# Side-chain changes in a nanobody against a putative metal-binding protein

The surface covered by this nanobody (VHH) combined aromatic side chains, several arginines and lysines, and a loop with its backbone open to hydrogen bonding. It belonged to the target, a putative metal-binding protein from Novispirillum itersonii. All structures and binding effects described here were computed, and none was measured.

Target sequence: MTTEIIVCETCRHPDGTREKDGRTGGDALTETLRDAVASEDGIVIRTMKCLMACDRNCTAHVRAPGKMAYTLGRLSAEDESAGALLEYVRAYQKSETGVVPFRDWPQGVKGKFVSRAPAIGYDG

Starting nanobody: QVQLQESGGGLVQPGGSLRLSCAASGSTSSIEYMGWYRQAPGKQRELVAAITIFGDIDYADSVKGRFTISRDNAKNTVYLQMNSLKPEDTAVYYCTAGDYRRGKEYWGQGTQVTVSS

Here is the predicted structure of the unmutated complex.
Amino acid sequence: MTTEIIVCETCRHPDGTREKDGRTGGDALTETLRDAVASEDGIVIRTMKCLMACDRNCTAHVRAPGKMAYTLGRLSAEDESAGALLEYVRAYQKSETGVVPFRDWPQGVKGKFVSRAPAIGYDG
Amino acid sequence: QVQLQESGGGLVQPGGSLRLSCAASGSTSSIEYMGWYRQAPGKQRELVAAITIFGDIDYADSVKGRFTISRDNAKNTVYLQMNSLKPEDTAVYYCTAGDYRRGKEYWGQGTQVTVSS
Repeated sequence: MTTEIIVCETCRHPDGTREKDGRTGGDALTETLRDAVASEDGIVIRTMKCLMACDRNCTAHVRAPGKMAYTLGRLSAEDESAGALLEYVRAYQKSETGVVPFRDWPQGVKGKFVSRAPAIGYDG
Repeated sequence: QVQLQESGGGLVQPGGSLRLSCAASGSTSSIEYMGWYRQAPGKQRELVAAITIFGDIDYADSVKGRFTISRDNAKNTVYLQMNSLKPEDTAVYYCTAGDYRRGKEYWGQGTQVTVSS
């Protein structure tokens, strides 16, 4: 089963700058993530225009079938930030429910959660 | 900004119990998690227990079954009940909280727990 990381392509950089070298914060993050992810990892990097959380730029949404999905923010293309996101996503892949134990939250992910959504078919 | 105030540390004999409290004040509406870390002299700070806004609780393996974390949401206070204390539990215990709106992590000043005969 494939895990998706959906990056907000219109997000500013975390410092508020709209573009650096002709790229938004989301463009830069997407490029860094794609460079770091091998095709066999089961991770697909996608983009969309806006995740509606621009005050916490840059944002990305992590989801997989049957799992709780999470949106994170204040992400950057810098190796530390993108690396933390990927480390989190690899723990997410191992989680049957999508819930990652706090001990497995990378330092760069703490304080970065924006929202969550239950899987399709959630019976609340 | 969030201010964290710890209390409840002290000296206790092996096998004894202590209850630590950490009250959060200030801008507390977006607390993502609260928890406890500890640091013994000459050692790295390590996770003891954490409770997230989602209700998930995580314990270090060394304290499972002996320590219990709980949270009083009305008071924005987290508690650590520490039972069956061992000399190895001697450390400064730090409260921490994360704020998902500001993307910041906050730390208390620490409280000393000493387990000695």

Residues are numbered sequentially along each chain, not by an antibody scheme. Each step changed the working design, meaning the best so far, and was compared with it.

## Step 1: E32Y, Y100L and R101K

In the binder's CDR1, E32 lay against target W105, G111 and F113 and hydrogen-bonded to the target backbone from G111 to F113. In CDR3, Y100 rested on target R56, while R101 sat near that same arginine and bonded through its backbone to target R74.

Binding-wise, the triple variant was predicted to be greatly impaired, and it was dropped. It could not be placed reliably on the target. Loss of the glutamate's hydrogen bonds may have contributed, but the changes were not separated.

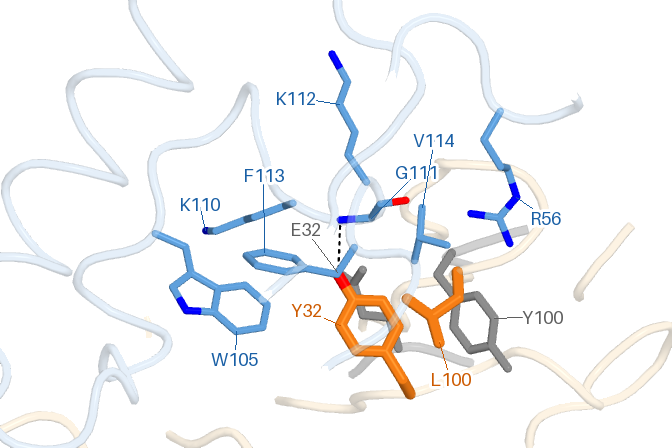
E32Y and Y100L, with old side chains in gray, new ones in orange and target residues, including R56, W105 and F113, in blue. In every panel, a dashed line is a polar contact in that particular model; the text counts only contacts that most of the models share.

## Step 2: Y33K

Binder Y33, in CDR1, leaned on target F102 and K110. According to the prediction, the Y33K variant bound far worse than the working design, which stayed in place. No dependable model of the complex emerged. The change probably removed a useful aromatic contact while bringing a positive charge up to target K110.

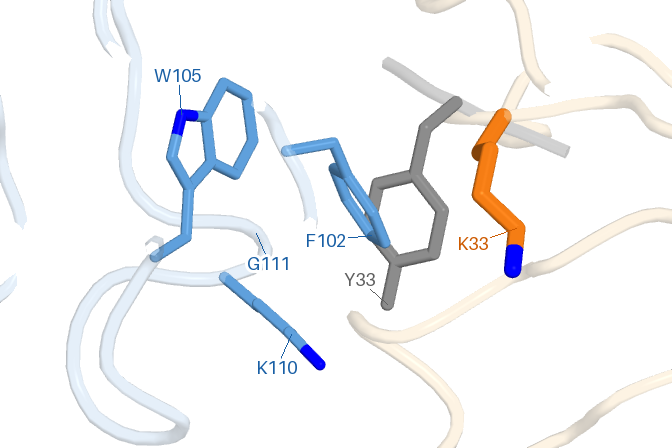
Y33K beside target F102, W105, K110 and G111.

## Step 3: E32V, D58W and G103A

Binder E32 held the target loop at G111 to F113. D58, in CDR2, formed a salt bridge with target R103 and bonded to its backbone, while G103, in CDR3, only grazed target R74 and G111.

With these changes, the binder was expected to bind much less strongly, and none was kept. Its position on the target was uncertain. Trading a salt bridge for a bulky indole was a plausible cost, though D58W was never tried alone.

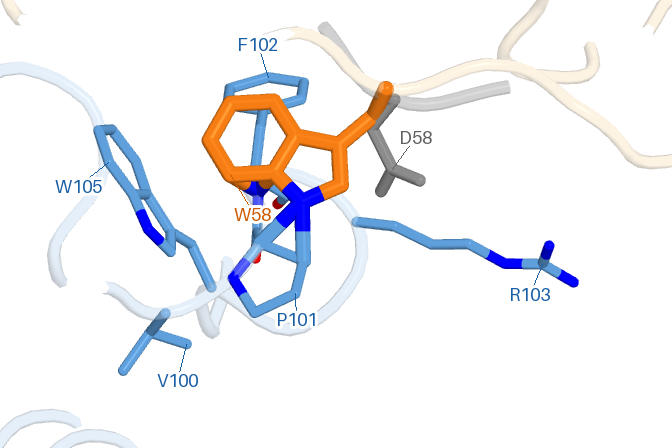
D58W with target P101, F102, R103 and W105.

## Step 4: F54W

Binder F54, in CDR2, sat against target Y70, W105 and R116. Predicted binding improved with F54W, and the variant became the working design.

The tryptophan kept those partners and also reached target F113. Nearby, binder Y33 gained contact with target W105 and binder D58 bonded to the backbone of target F102, while binder T52 lost touch with that phenylalanine. The larger ring probably covered this aromatic patch more fully.

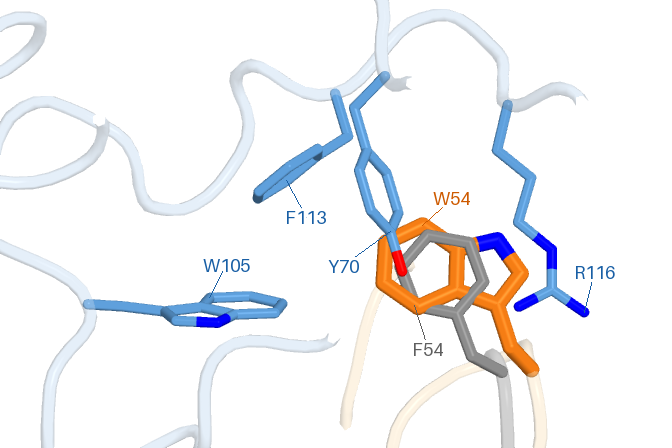
F54W among target Y70, W105, F113 and R116.

## Step 5: E32I, W54F and Y100K

Binder E32 still bonded to the target loop, and W54 occupied the aromatic patch. Binder Y100 met target R56 through both side-chain contact and a backbone hydrogen bond.

The variant was computed to bind far worse than the working design and was set aside, with no trustworthy pose to inspect. It undid the preceding gain, removed the glutamate's hydrogen-bonding group and put a lysine near target R56. Any of these could have contributed.

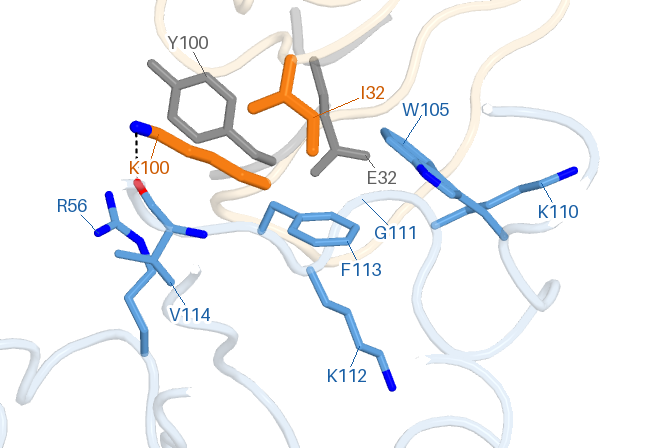
E32I and Y100K with target R56, W105 and K110 to V114.

## Step 6: D56F

Binder D56, in CDR2, touched target V99. Changed by D56F, the binder was expected to hold the target much less strongly, so the aspartate stayed.

The variant had no reliable placement, and the old contact did not explain the result, since valine would ordinarily suit a hydrophobic neighbor. The ring may have been too large, or the negative charge may have mattered near target R116.

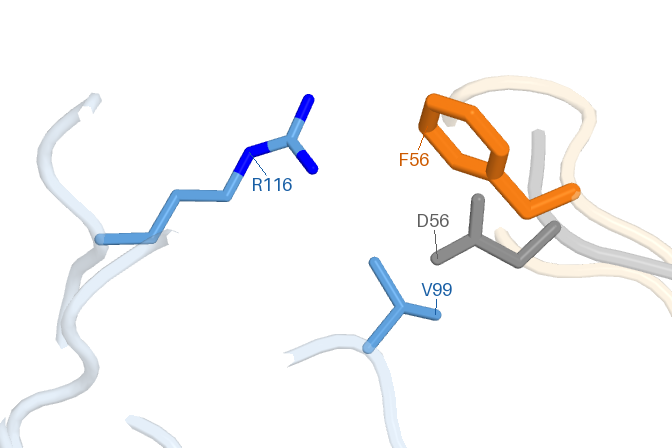
D56F, laid onto the earlier design's pose, with target V99 and R116.

## Step 7: R102D

Binder R102, in CDR3, made only glancing contact with target R74. In terms of modelled binding, the R102D variant was improved, and the change joined F54W in the working design.

The aspartate was just as peripheral, so no new contact accounted for the gain. A likely reason was longer-range electrostatics, with a negative charge replacing a positive one beside an arginine-rich surface.

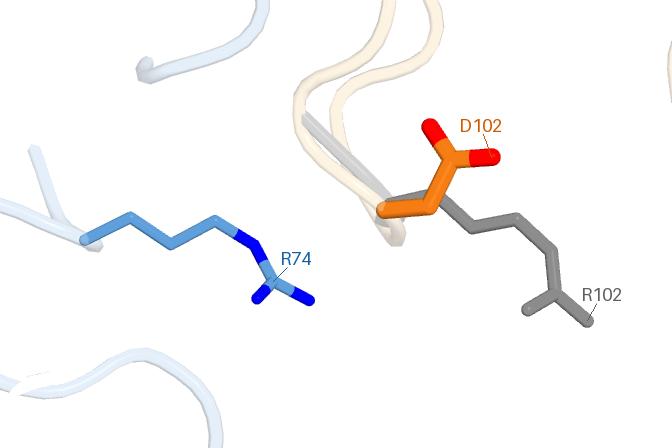
R102D near target R74.

## Step 8: Y100N

Binder Y100 lay on target R56 and bonded to it through the binder's backbone. According to the prediction, the Y100N variant bound about as well as the working design, and it was not adopted.

The asparagine kept the backbone bond, touched target G111 and hydrogen-bonded to the backbone of target F113. These contacts apparently made up for losing the ring against the arginine.

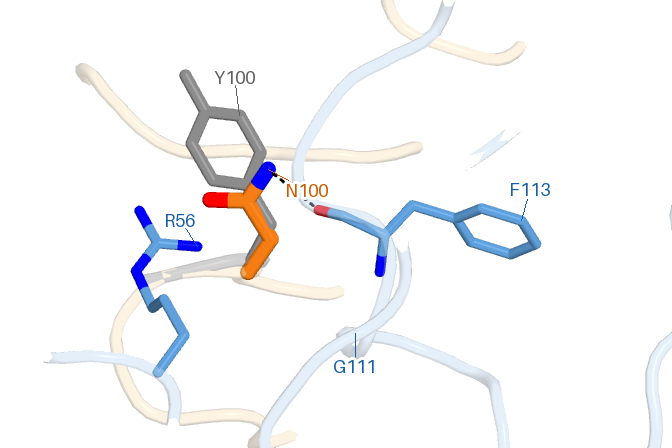
Y100N with target R56, G111 and F113.

## Step 9: E32N

Binder E32 contacted target W105, G111 and F113 and bonded along the loop backbone. With E32N, the binder was predicted to bind less strongly, and the working design stood.

The asparagine retained only a bond to the backbone of target F113. Binder Y100 gave up its packing against target R56 and engaged target G111, F113 and V114. The shorter, neutral side chain seemed to hold the loop less well, and the tyrosine's new contacts did not appear to compensate.

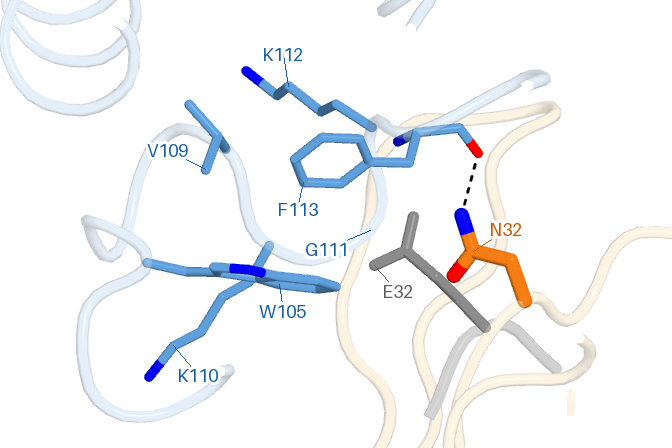
E32N beside target W105 and V109 to F113.

## Step 10: R101K, D102L and E105F

In CDR3, R101 bonded through its backbone to target R74, D102 brushed the same residue, and E105 hydrogen-bonded to target Q107. Binding-wise, this variant was computed to be severely impaired, and it was discarded.

Binder K101 kept the backbone bond, L102 stayed marginal, and F105 lay against target K110 without bonding to Q107. Binder Y33 lost contact with target W105. Removing two acidic groups beside a basic surface may explain part of the decline.

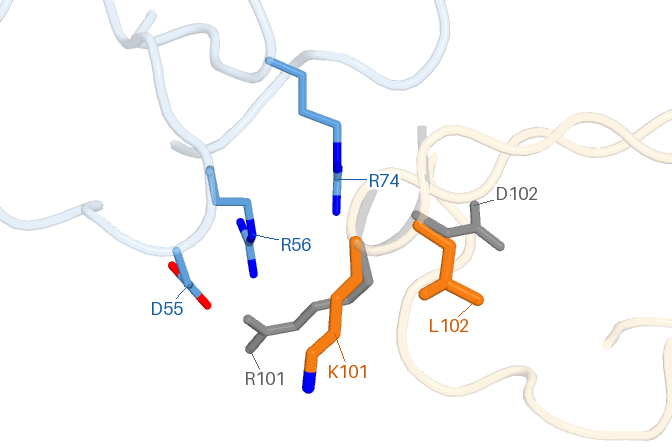
R101K and D102L with target D55, R56 and R74.

## Step 11: E105N

Binder E105, the hydrogen-bond partner of target Q107, was next changed alone. The prediction put E105N roughly level with the working design, which kept its glutamate.

The asparagine only skimmed target Q107, K110 and G111. The backbone of binder G103 gained a bond to target K112, and binder Y33 lost target W105. The bond to Q107 therefore looked dispensable, or at least replaceable.

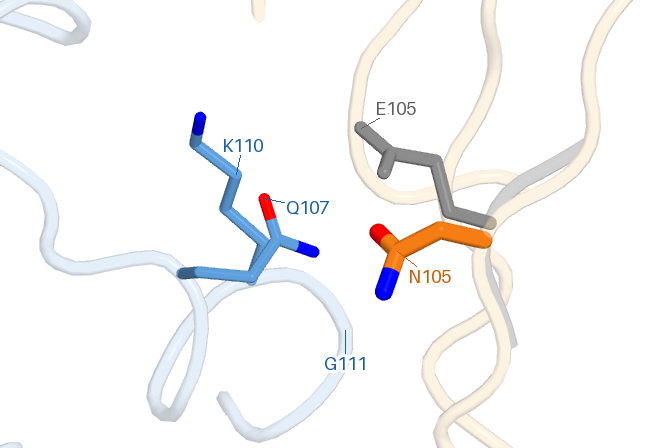
E105N near target Q107, K110 and G111.

## Step 12: E32V, Y33H and E105N

Binder E32 gripped the target loop, Y33 touched target F102, W105 and K110, and E105 bonded to target Q107. So changed, the binder was expected to bind far less strongly, and the set was rejected.

Binder V32 scarcely reached the loop, H33 lacked the contact with target W105, and N105 engaged target K110. Binder Y100 picked up target G111, F113 and V114, as in step 9, while W54 lost target Y70 and F113. A poorer hold on both loop and aromatic patch was the likely cause.

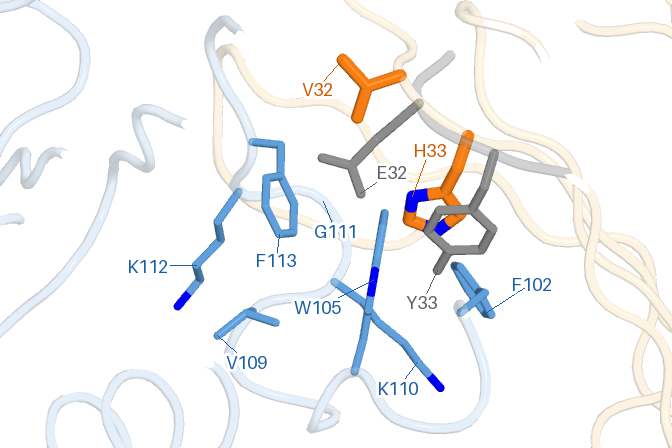
E32V and Y33H with target F102, W105 and V109 to F113.

## Step 13: E32V, Y33H and Y100N

The same CDR1 changes, at the residues facing the target loop and target F102, were paired with replacement of binder Y100, which rested on target R56. Predicted binding was improved, and all three changes entered the working design.

Binder V32 touched target G111, and H33 lay against target F102 while bonding to the backbone of G111. Binder N100 hydrogen-bonded to target R56 and to the backbone of target G111 and F113. Elsewhere, binder S30 gained a bond to target R56 and E105 met target K110, although W54 lost target Y70.

Binder N100 and H33 seemed to take over the loop bonding once supplied by E32. Since Y100N alone had been neutral and the CDR1 pair had fared badly alongside E105N, the benefit appeared to depend on the combination.

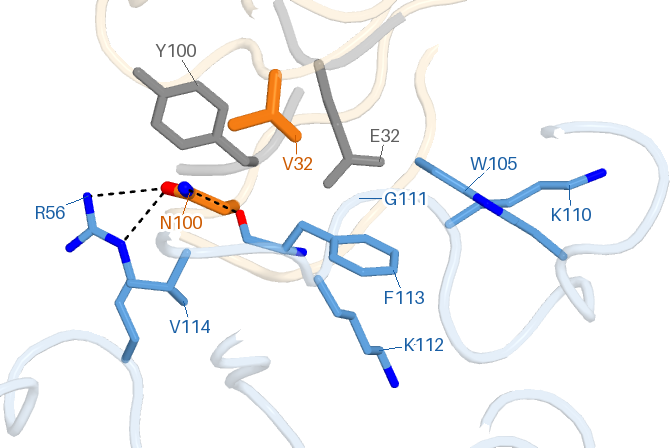
Y100N and E32V with target R56, W105 and K110 to V114.

## Step 14: W54F, R101L and D102R

Binder W54 contacted target W105, F113 and R116, R101 sat close to target R56, and D102 lay at the edge of target R74. According to the prediction, this variant bound worse than the working design, and it was not kept.

Binder F54 touched target Y70, F113 and R116 but not W105, and L101 settled against target R56. That arginine lost its bonds to binder S30 and the N100 backbone. Reversing two earlier gains was a plausible reason, though the leucine may have shared the cost.

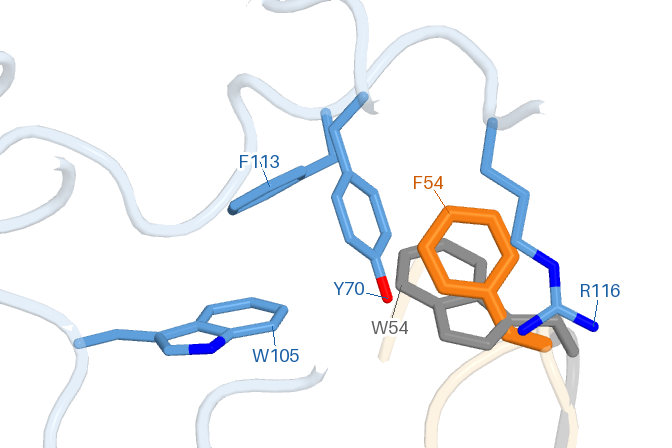
W54F among target Y70, W105, F113 and R116.

## Step 15: T52D

Binder T52, in CDR2, rested against target W105. Given T52D, the binder was predicted to bind much less strongly, so threonine remained.

The aspartate found no stable partner, and binder W54 also lost target W105. New contacts from binder H33 to target W105 and W54 to target Y70, and a salt bridge from D56 to target R116, did not offset this. A carboxylate was probably poorly suited to a site against an indole, however basic the wider surface.

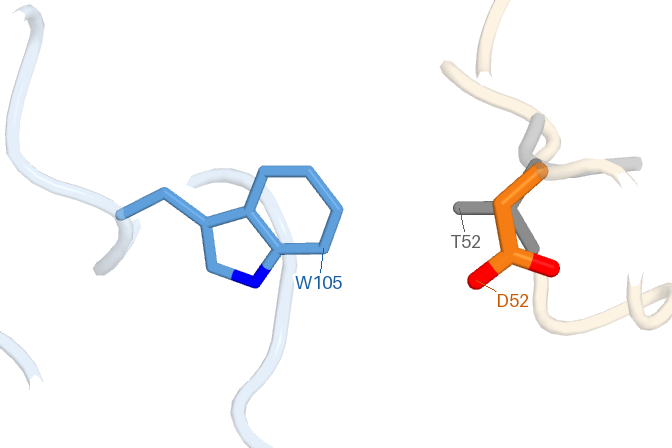
T52D beside target W105.

## Step 16: R101Y

Binder R101 sat near the like charge of target R56, with its backbone bonded to target R74. Binding-wise, the R101Y variant was modelled as impaired, and the arginine was retained.

The tyrosine kept the backbone bond and lay against target R56, which lost its bond to binder S30. Removing an apparent repulsion thus brought no net benefit, and the contacts did not clearly show why.

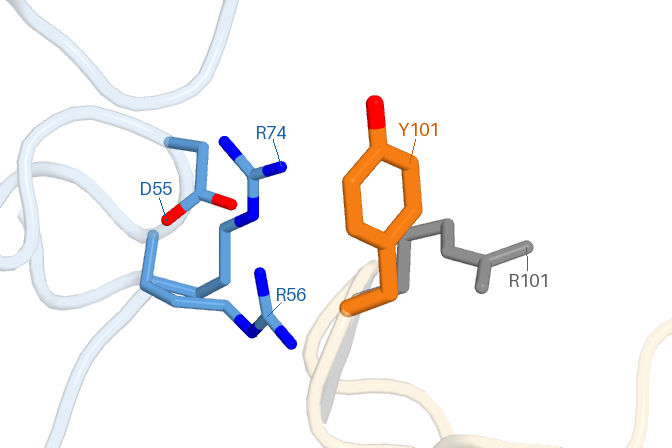
R101Y with target D55, R56 and R74.

## Step 17: G98L

Binder G98, in CDR3, made only faint contact with target G111. The G98L variant was computed to bind far worse than the working design and was dropped.

The leucine reached target F102 and K110, and binder H33 gained target W105. However, binder S30, V32 and T52 lost their contacts with target R56, G111 and W105, respectively. The added bulk probably displaced its neighbors, or the loop needed glycine's backbone freedom.

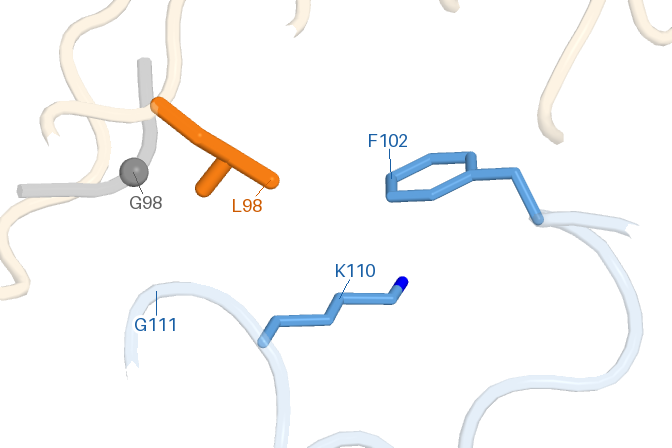
G98L with target F102, K110 and G111.

## Step 18: D99A

Binder D99, in CDR3, hardly met target G111. With D99A, the binder was expected to bind about as strongly, and the working design was left unchanged.

The alanine was equally marginal. Binder H33 gained target W105, and S30 lost its bond to target R56, which suggested that losing this bond was not by itself enough to explain the earlier declines.

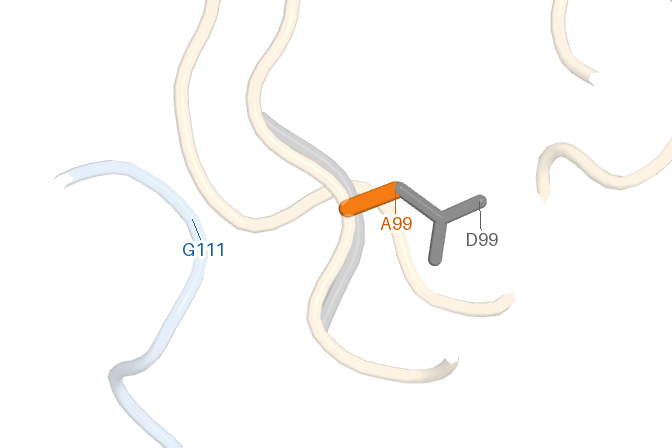
D99A near target G111.

## The final design and what the target wants

The best design overall came from step 13 and carried E32V, Y33H, F54W, Y100N and R102D. It was predicted to bind far better than the starting nanobody, and its interface was modelled with confidence.

Final nanobody: QVQLQESGGGLVQPGGSLRLSCAASGSTSSIVHMGWYRQAPGKQRELVAAITIWGDIDYADSVKGRFTISRDNAKNTVYLQMNSLKPEDTAVYYCTAGDNRDGKEYWGQGTQVTVSS

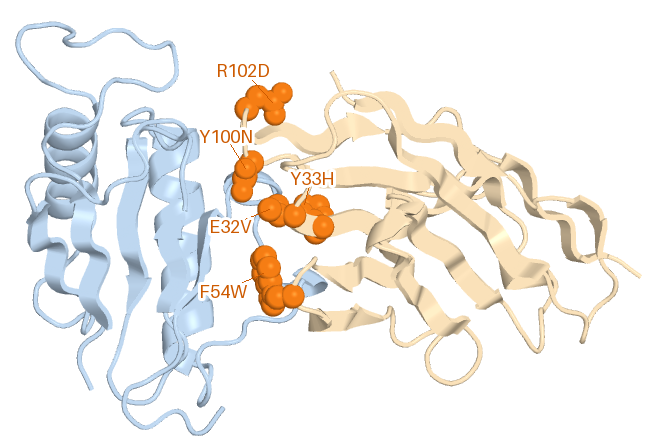
The whole final complex, with the target in pale blue, the binder in pale orange and side chains that differ from the start as orange spheres.

The predictions favored a large aromatic at binder position 54, against target W105, F113 and R116, with a small uncharged threonine at 52. Target F102 was covered by a ring at binder position 33 together with L47 and A50. Binder D58 and D61 formed salt bridges with target R103, and Y37 bonded to target K110, though none of these was tested alone.

The target backbone from G111 to F113 appeared to need hydrogen-bond partners. Binder E32 could provide them, but the predictions preferred H33 and N100 combined with V32. At the rim, they favored aspartate over arginine at binder position 102, and tolerated alanine at 99 and, as a single change, asparagine at 105.

The predictions argued against lysine at binder position 33, aspartate at 52, phenylalanine at 56, leucine in place of G98 and tyrosine in place of R101. More generally, they favored negative charge near the target's basic residues but not against its tryptophan, and giving up hydrogen bonds to the target loop only when other binder residues could replace them.